# Side-chain swaps in a nanobody against a Bacilli transcriptional regulator

Target, a transcriptional regulator from Bacilli (possibly a single domain): MIIADGYAYEVIENVREGFQEDAFIARYSDILTKYDYIVGDWGYGQLRLKGFFDDKNQKSTFDTKISTIQDYLYEYCNFGCAYFIVHKTGRAPEQKKEPIIAQQTEAEEPVETVE

Starting nanobody, numbered sequentially along the chain: DVQLVESGGGLVQAGGSLRVSCAASGRTGRVKTMGWFRQAPGKEREFVAAIRLSGGSTYYADSVKGRFTISRDSAKNTVYLQMNSLKPEDTAVYYCAASFLSLLIPPSNEGLYYYWGQGTQVTVSS

Computed backbone of the complex, before any changes:
């Protein structure tokens, strides 16, 4: 489960190890919260995120329907680049470890420090 | 391009069995998932079953679990749907669908399938 901006996501496609959680979080923007799916691709060397709606979602337009995702991947990487797709599953659980207080560097410490 | 051709539809009495098949041809090398959807008159198209071509993982709608089995011929891009214990409510046009995506979660959203067959009619009489 991946959490971004209060929403939970699950990885439904991960090609050539394209999904990197830290890169996804770094590129995530609150304008993406409205979409049902987010595709991430490395076709131009930097992670790009694009949102898509379920085809039946009334907010969808001809270029944001999920049924067009395969045309997008063909255009931007000919299925030859690293990419991933995540699906929004709902609101994230309210609870998270409250150790993340004010922005103290607590956010990235756990991996580099021995506890 | 990928072409999907369904076959094996027909009329069967309730409680009977039927097997439909779907042959994929053309540039099938990128197809990673194949599945079946169905549409009864006046209803929206609904997911029935899917199989990932690598590894063979299968998924079923709750309404058909235990009665239907999806399988594939490992030597070719052909999938089968064995339908047992058929009921009148199984009456529908059955569509084969294919995707470039492996679909790591239950692959029930029809928008994730890029190619579609013309459908084959299955009619279950009482």
């Amino acid at each position: 489960m991946i959490i971004a901006d209060g929403y939970a996501y699950e990885v439904i496609e991960n090609v050539r190890e394209g999904f990197q959680e830290d890169a996804f979080i770094a590129r995530y923007s609150d304008i993406l919260t409205k979409y049902d799916y987010i595709v991430g691709d490395w076709g131009y060397g930097q992670l790009r995120l694009k949102g898509f709606f379920d085809d039946k979602n009334q907010k969808s337009t001809f270029d944001t329907k999920i049924s067009t995702i395969q045309d997008y991947l063909y255009e931007y990487c000919n299925f030859g680049c690293a990419y991933f797709i995540v699906h929004k599953t709902g609101r994230a659980p309210e609870q998270k470890k409250e150790p993340i207080i004010a922005q103290q560097t607590e956010a990235e410490e756990p991996v580099e420090t021995v506890e | 391009d990928v072409q999907l051709v369904e076959s094996g539809g027909g009329l069967v009495q309730a409680g009977g069995s039927l097997r439909v098949s779907c042959a994929a041809s053309g540039r099938t090398g990128r197809v990673k998932t194949m599945g079946w959807f169905r549409q009864a008159p006046g209803k929206e198209r609904e997911f029935v079953a899917a199989i990932r071509l690598s590894g063979g993982s299968t998924y079923y709608a709750d309404s058909v679990k235990g009665r239907f089995t999806i399988s594939r011929d490992s030597a070719k891009n052909t999938v089968y749907l064995q339908m047992n214990s058929l009921k009148p409510e199984d009456t529908a046009v059955y569509y084969c669908a294919a995707s470039f995506l492996s679909l790591l979660i239950p692959p029930s959203n029809e928008g994730l399938y890029y190619y579609w067959g013309q459908g084959t009619q299955v009619t279950v009489s009482s």

All structures and binding effects described here were computed, not measured.

## 1. N109D + L112N

In the binder's CDR3, Asn109 hydrogen-bonded to target Tyr37 and Asp54, while Leu112 rested on target Ile66 and bonded through its backbone to Gln70. The candidate was predicted to be a weaker binder than the starting design, which remained the template. No reliable pose emerged. Aspartate may have repelled Asp54, and asparagine offered Ile66 less nonpolar surface.

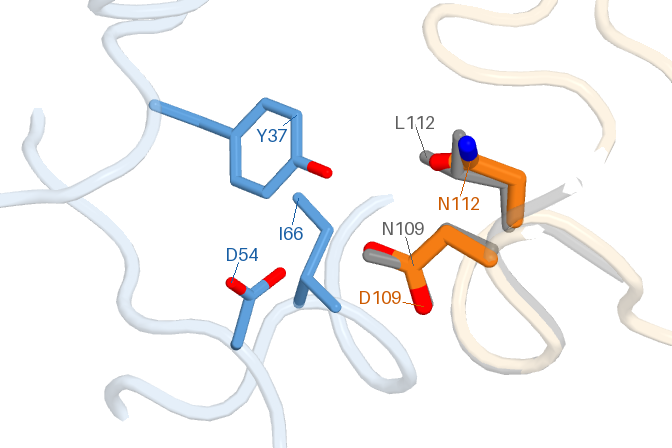
L112N + N109D overlaid on the template's pose near target Tyr37, Asp54 and Ile66, with old side chains gray, new ones orange and target residues blue. Only one of the repeated predictions is pictured each time, with dashes for its possible hydrogen bonds; a bond that most other predictions lack is treated as absent in the text.

## 2. F100L + I105S

Binder Phe100 lay against target Gln70 and Phe79, with a backbone hydrogen bond to Gln70; Ile105 covered target Glu10 and Ile12. Computationally, this candidate bound better and became the template. Leu100 kept those contacts and added target Tyr74, while Ser105 only grazed its neighbors. The flexible leucine may have fitted the aromatic patch better, although neither swap was tested alone.

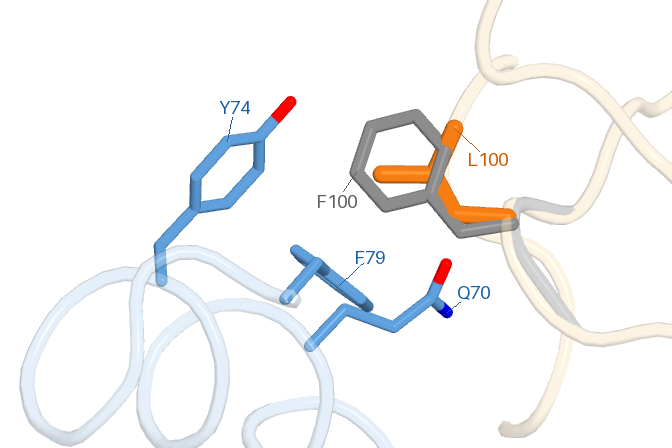
F100L beside target Gln70, Tyr74 and Phe79.

## 3. L104F + Y113R

Binder Leu104 made a backbone-to-backbone hydrogen bond with target Ile12 and leaned on Ile12 and Glu13; Tyr113 just brushed target Gln70. The candidate was predicted to stick far less well than the template and was dropped. Its placement was uncertain. A rigid ring may have disturbed the backbone pairing, though the new arginine could also have been responsible.

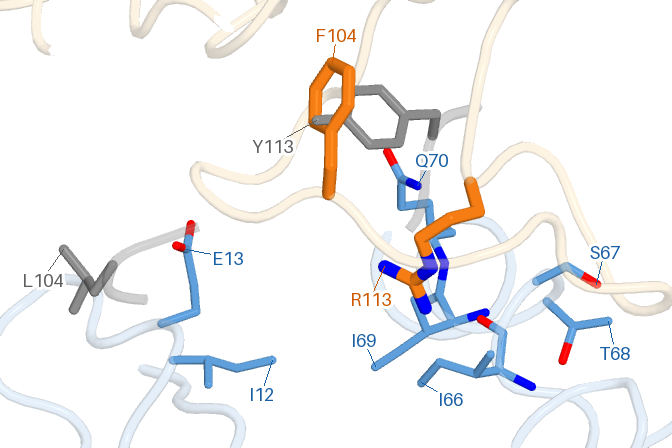
L104F + Y113R overlaid on the template's pose near target Ile12, Glu13 and Gln70.

## 4. L101W + N109D

Binder Leu101 nestled among target Glu13, Gln70 and Ile85, and Asn109 bonded to target Tyr37 and Asp54. After these swaps, modelled affinity fell sharply, so the template stayed. No dependable complex was obtained. Tryptophan was plausibly too large for the leucine's niche, and aspartate again brought negative charge toward Asp54.

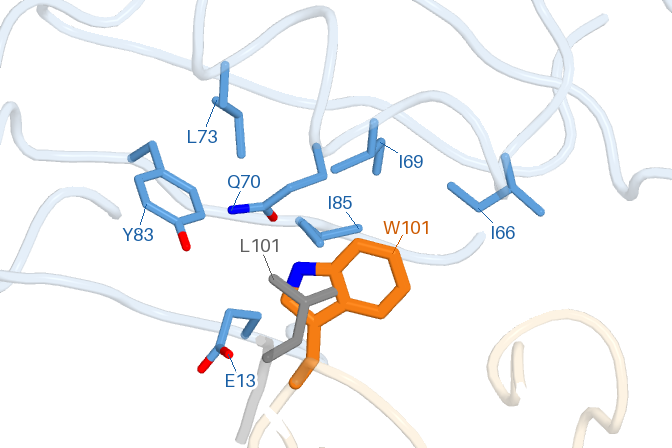
L101W among target Glu13, Gln70 and Ile85.

## 5. G55D + S102Y

Binder Gly55, in CDR2, had no persistent target contact; Ser102 hydrogen-bonded to target Glu13 through both backbone and side chain. The pair probably improved binding greatly, according to the prediction, and was carried forward. Tyr102 kept the backbone bond and traded the other for packing against target Glu13 and Val15. Binder Asp55 made no lasting contact, so the ring's cover of this strand was the likelier, though unisolated, cause.

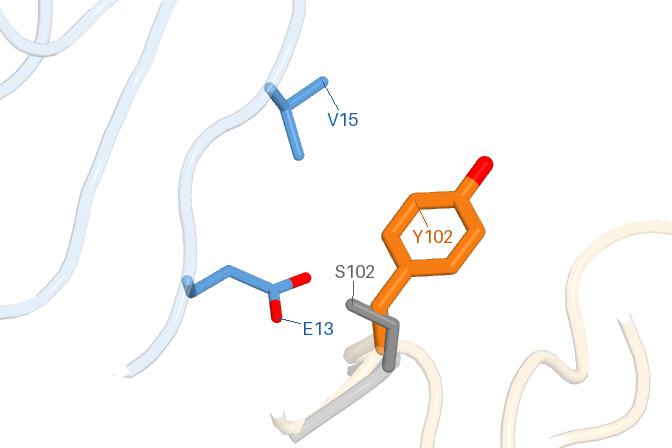
S102Y beside target Glu13 and Val15.

## 6. Y102R + L104Y

Binder Tyr102 covered target Glu13 and Val15, and Leu104 paired with target Ile12. The candidate behaved computationally as a much poorer binder and was set aside. Tyr104 preserved the leucine's contacts, but Arg102 lost Val15 and formed no salt bridge with Glu13. Binder Arg30, Leu100 and Leu103 also lost contacts with target Asn78, Tyr74 and Glu13, respectively, suggesting a wider loosening of the interface.

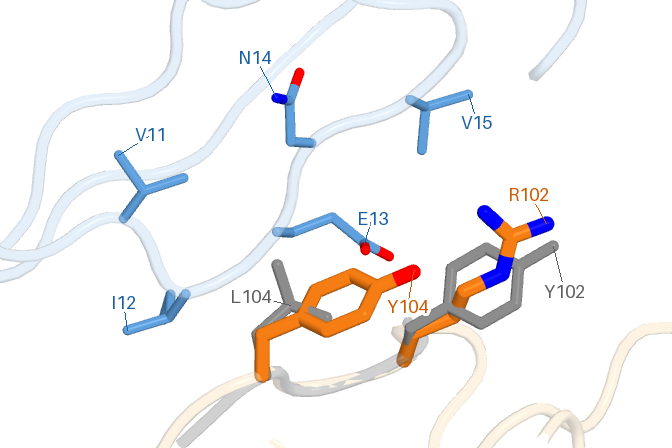
L104Y + Y102R along target Ile12, Glu13 and Val15.

## 7. L101M + L103R

Binder Leu101 sat against target Glu13, Gln70 and Ile85, while Leu103 bonded to Glu13 through its backbone. In the model, the candidate compared very unfavorably with the template, which was kept. It had no well-defined pose. Methionine lacks leucine's branched shape and arginine is costly to bury, so either could have unsettled this stretch of CDR3.

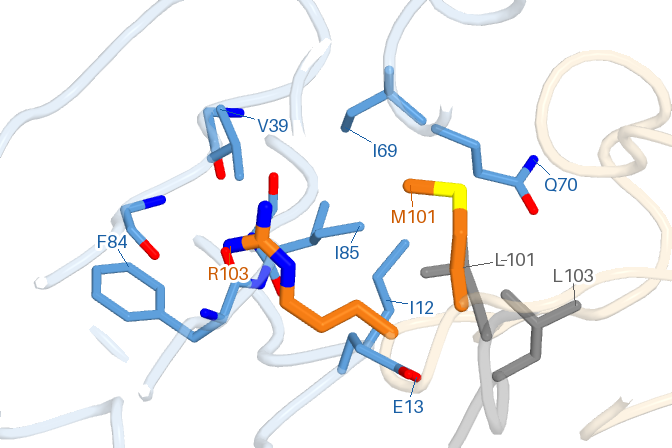
L101M + L103R overlaid on the template's pose near target Glu13, Gln70 and Ile85.

## 8. Y113R + Y114S

Binder Tyr113 skimmed target Gln70; Tyr114 lay across target Gln70, Asp71 and Tyr74 and hydrogen-bonded to Asp71. This binder was expected to hold the target far more weakly and was discarded. It could not be placed reliably. Serine was probably too short to reach Asp71, although Arg113 had now appeared in another unsuccessful candidate.

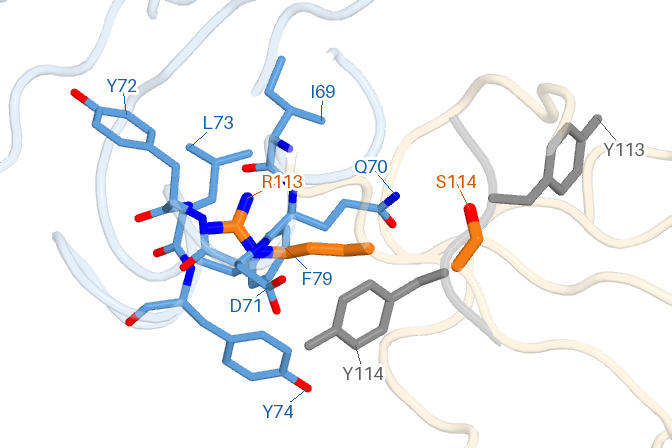
Y114S + Y113R overlaid on the template's pose near target Gln70, Asp71 and Tyr74.

## 9. Y113L + Y114R

The same binder tyrosines were swapped, one at the fringe of target Gln70 and the other bonded to target Asp71. The candidate showed a predicted gain in affinity and replaced the template. Arg114 formed a salt bridge with Asp71, while Leu113 remained marginal. Binder Ser99 gained a hydrogen bond to Gln70, and Leu100 lost target Tyr74. The charge pairing plausibly outweighed the lost aromatic packing.

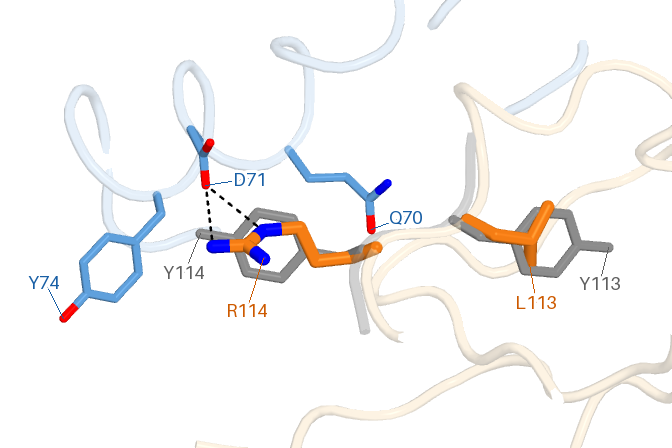
Y114R + Y113L beside target Gln70, Asp71 and Tyr74.

## 10. L101A + L104F

Binder Leu101 filled the space by target Glu13, Gln70 and Ile85, and Leu104 lay along target Ile12 and Glu13. The calculation indicated that these swaps severely impaired binding, and neither was retained. No convincing pose was found. Alanine likely left a gap, while phenylalanine may have crowded the strand.

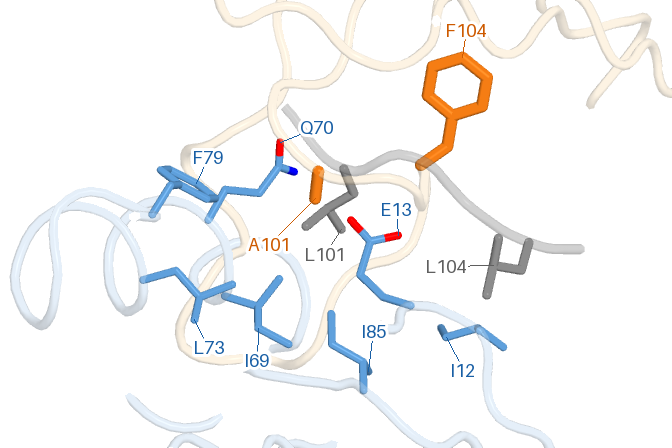
L101A + L104F overlaid on the template's pose near target Ile12, Glu13 and Ile85.

## 11. Y102N + G111S

Binder Tyr102 spanned target Glu13 and Val15; Gly111 lightly touched target Ile66, Ser67 and Gln70. The modelled candidate was a much weaker binder, leaving the template unchanged. Ser111 hydrogen-bonded to the target's Asp55 and met Ser67, but Asn102 kept only its backbone bond. Binder Ser99 and Leu103 lost their bonds to target Gln70 and Glu13. The new polar contact apparently could not offset these losses and the missing ring.

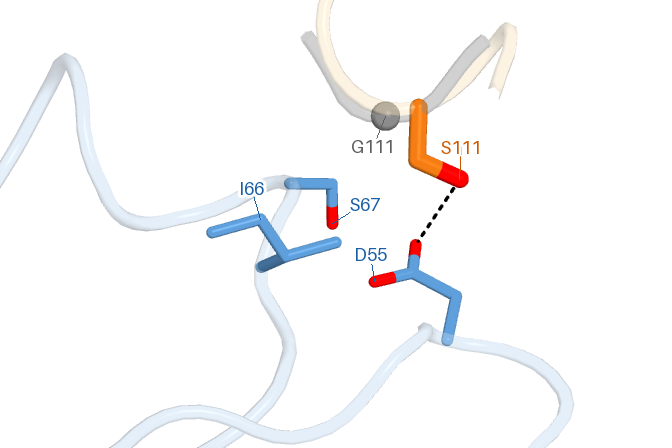
G111S beside target Asp55, Ile66 and Ser67.

## 12. R30K + N109R

Binder Arg30, in CDR1, rested on target Tyr74 and hydrogen-bonded to Asn78; Asn109 linked target Tyr37 and Asp54. Computed binding was far less favorable than the template's, and the pair was rejected. The binding geometry was unresolved. Lysine kept the charge but lacked arginine's flat, bond-donating tip, and Arg109 was perhaps too long for the asparagine's site.

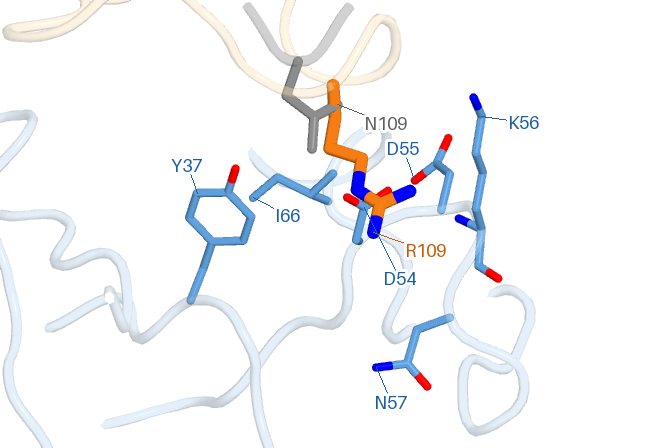
N109R overlaid on the template's pose near target Tyr37 and Asp54.

## 13. S99D + S105T

Binder Ser99 hydrogen-bonded to target Gln70, and Ser105 had only glancing contact with target Glu10 and Ile12. The candidate was predicted to adhere much less well and was not kept. No trustworthy pose resulted. Since position 105 had accommodated both isoleucine and serine, the new charge at 99 was the stronger suspect.

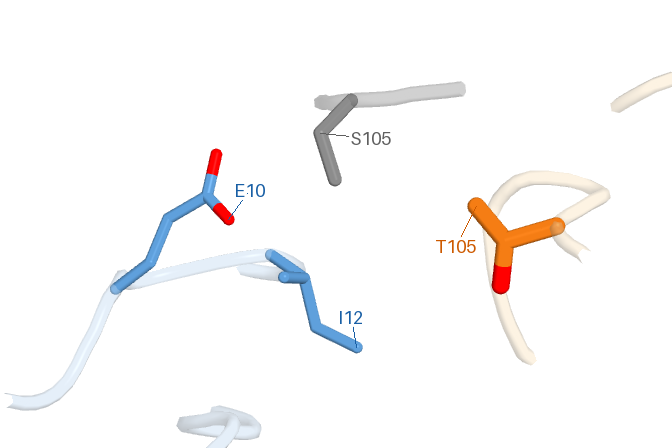
S105T overlaid on the template's pose near target Glu10 and Ile12.

## 14. R30S + N109Y

Binder Arg30 engaged target Tyr74 and Asn78, while Asn109 engaged target Tyr37 and Asp54. These swaps brought a large loss of predicted affinity, and the template stood. Ser30 scarcely reached Tyr74. Tyr109 exchanged the original bonds for others to target Glu10 and His87, and leaned on Ile12 and His87; binder Ser99 released target Gln70. The new contacts seemingly did not replace the old.

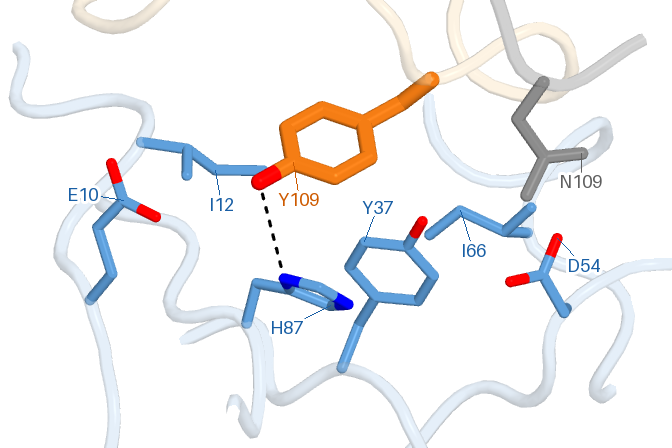
N109Y among target Glu10, Ile12, Tyr37, Asp54 and His87.

## 15. Y102E + R114L

Binder Tyr102 lay over target Glu13 and Val15, and Arg114 formed a salt bridge with target Asp71. By prediction, the pair weakened binding greatly, so it was abandoned. The complex could not be modelled with confidence. Glutamate probably repelled Glu13, and leucine could offer Asp71 neither charge nor a side-chain hydrogen bond.

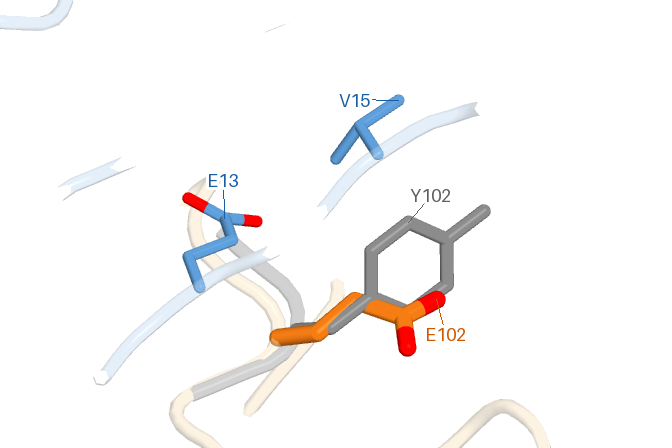
Y102E beside target Glu13 and Val15.

## 16. R30P + N109R

Binder Arg30 contacted target Tyr74 and Asn78, and Asn109 bonded to target Tyr37 and Asp54. The candidate was modelled as a far poorer binder and was not adopted. Pro30 made no stable contact. Arg109 packed and hydrogen-bonded with target Tyr37 and His87 but missed Asp54, and binder Ser99 lost target Gln70. Losing the CDR1 anchor and the Asp54 bond may both have contributed.

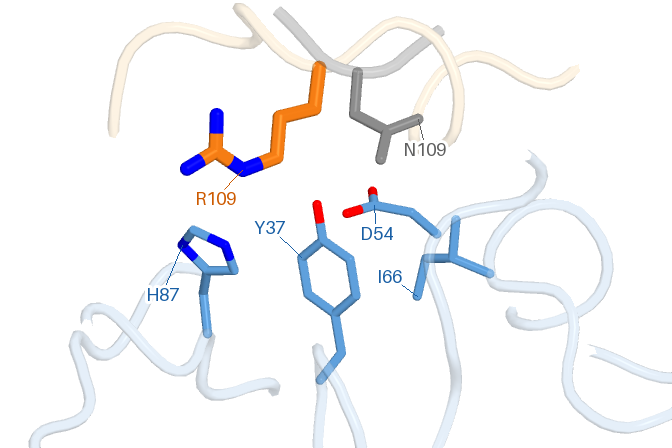
N109R among target Tyr37, Asp54 and His87.

## What the predictions favor

Candidate 9 was the best overall, carrying G55D + F100L + S102Y + I105S + Y113L + Y114R. It was predicted to bind far better than the starting design, with a confidently modelled interface.

Final sequence: DVQLVESGGGLVQAGGSLRVSCAASGRTGRVKTMGWFRQAPGKEREFVAAIRLSDGSTYYADSVKGRFTISRDSAKNTVYLQMNSLKPEDTAVYYCAASLLYLLSPPSNEGLLRYWGQGTQVTVSS

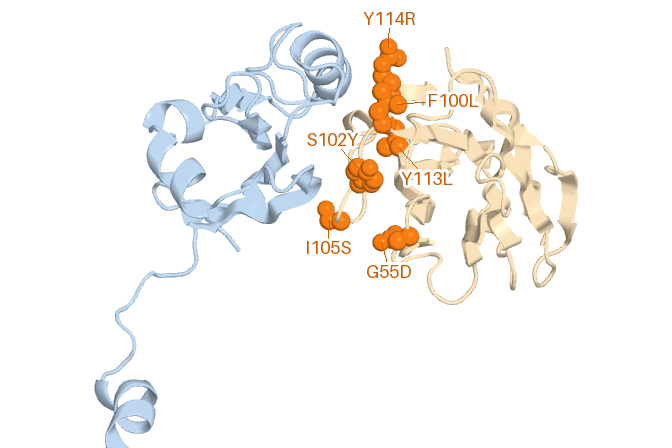
The final complex, with the target pale blue, the binder pale orange and side chains that differ from the start as orange spheres.

Because swaps came in pairs, preferences at single positions remained inferences. CDR3 carried most of the interface. The predictions favored binder residues 102 to 104 hydrogen-bonding through their backbones to target Ile12 and Glu13, with an aromatic ring at 102 covering Val15 and leucines at 101, 103 and 104.

Along the target's helical face, they favored nonpolar side chains at binder positions 100 and 112, against Phe79 and Ile66, a small neutral serine at 99 for Gln70, and a long, positive side chain at 114 for Asp71. Binder Asn109 suited target Tyr37 and Asp54, and binder Arg30 suited target Tyr74 and Asn78. The salt bridge from framework Glu44 to target Lys56 persisted but was never tested.

The predictions disfavored candidates that replaced binder Arg30, Leu101 or Asn109, put a ring at 104 or arginine at 103 or 113, gave up the ring at 102, left Asp71 without a partner, or placed acidic side chains near target Glu13, Asp54 or Gln70.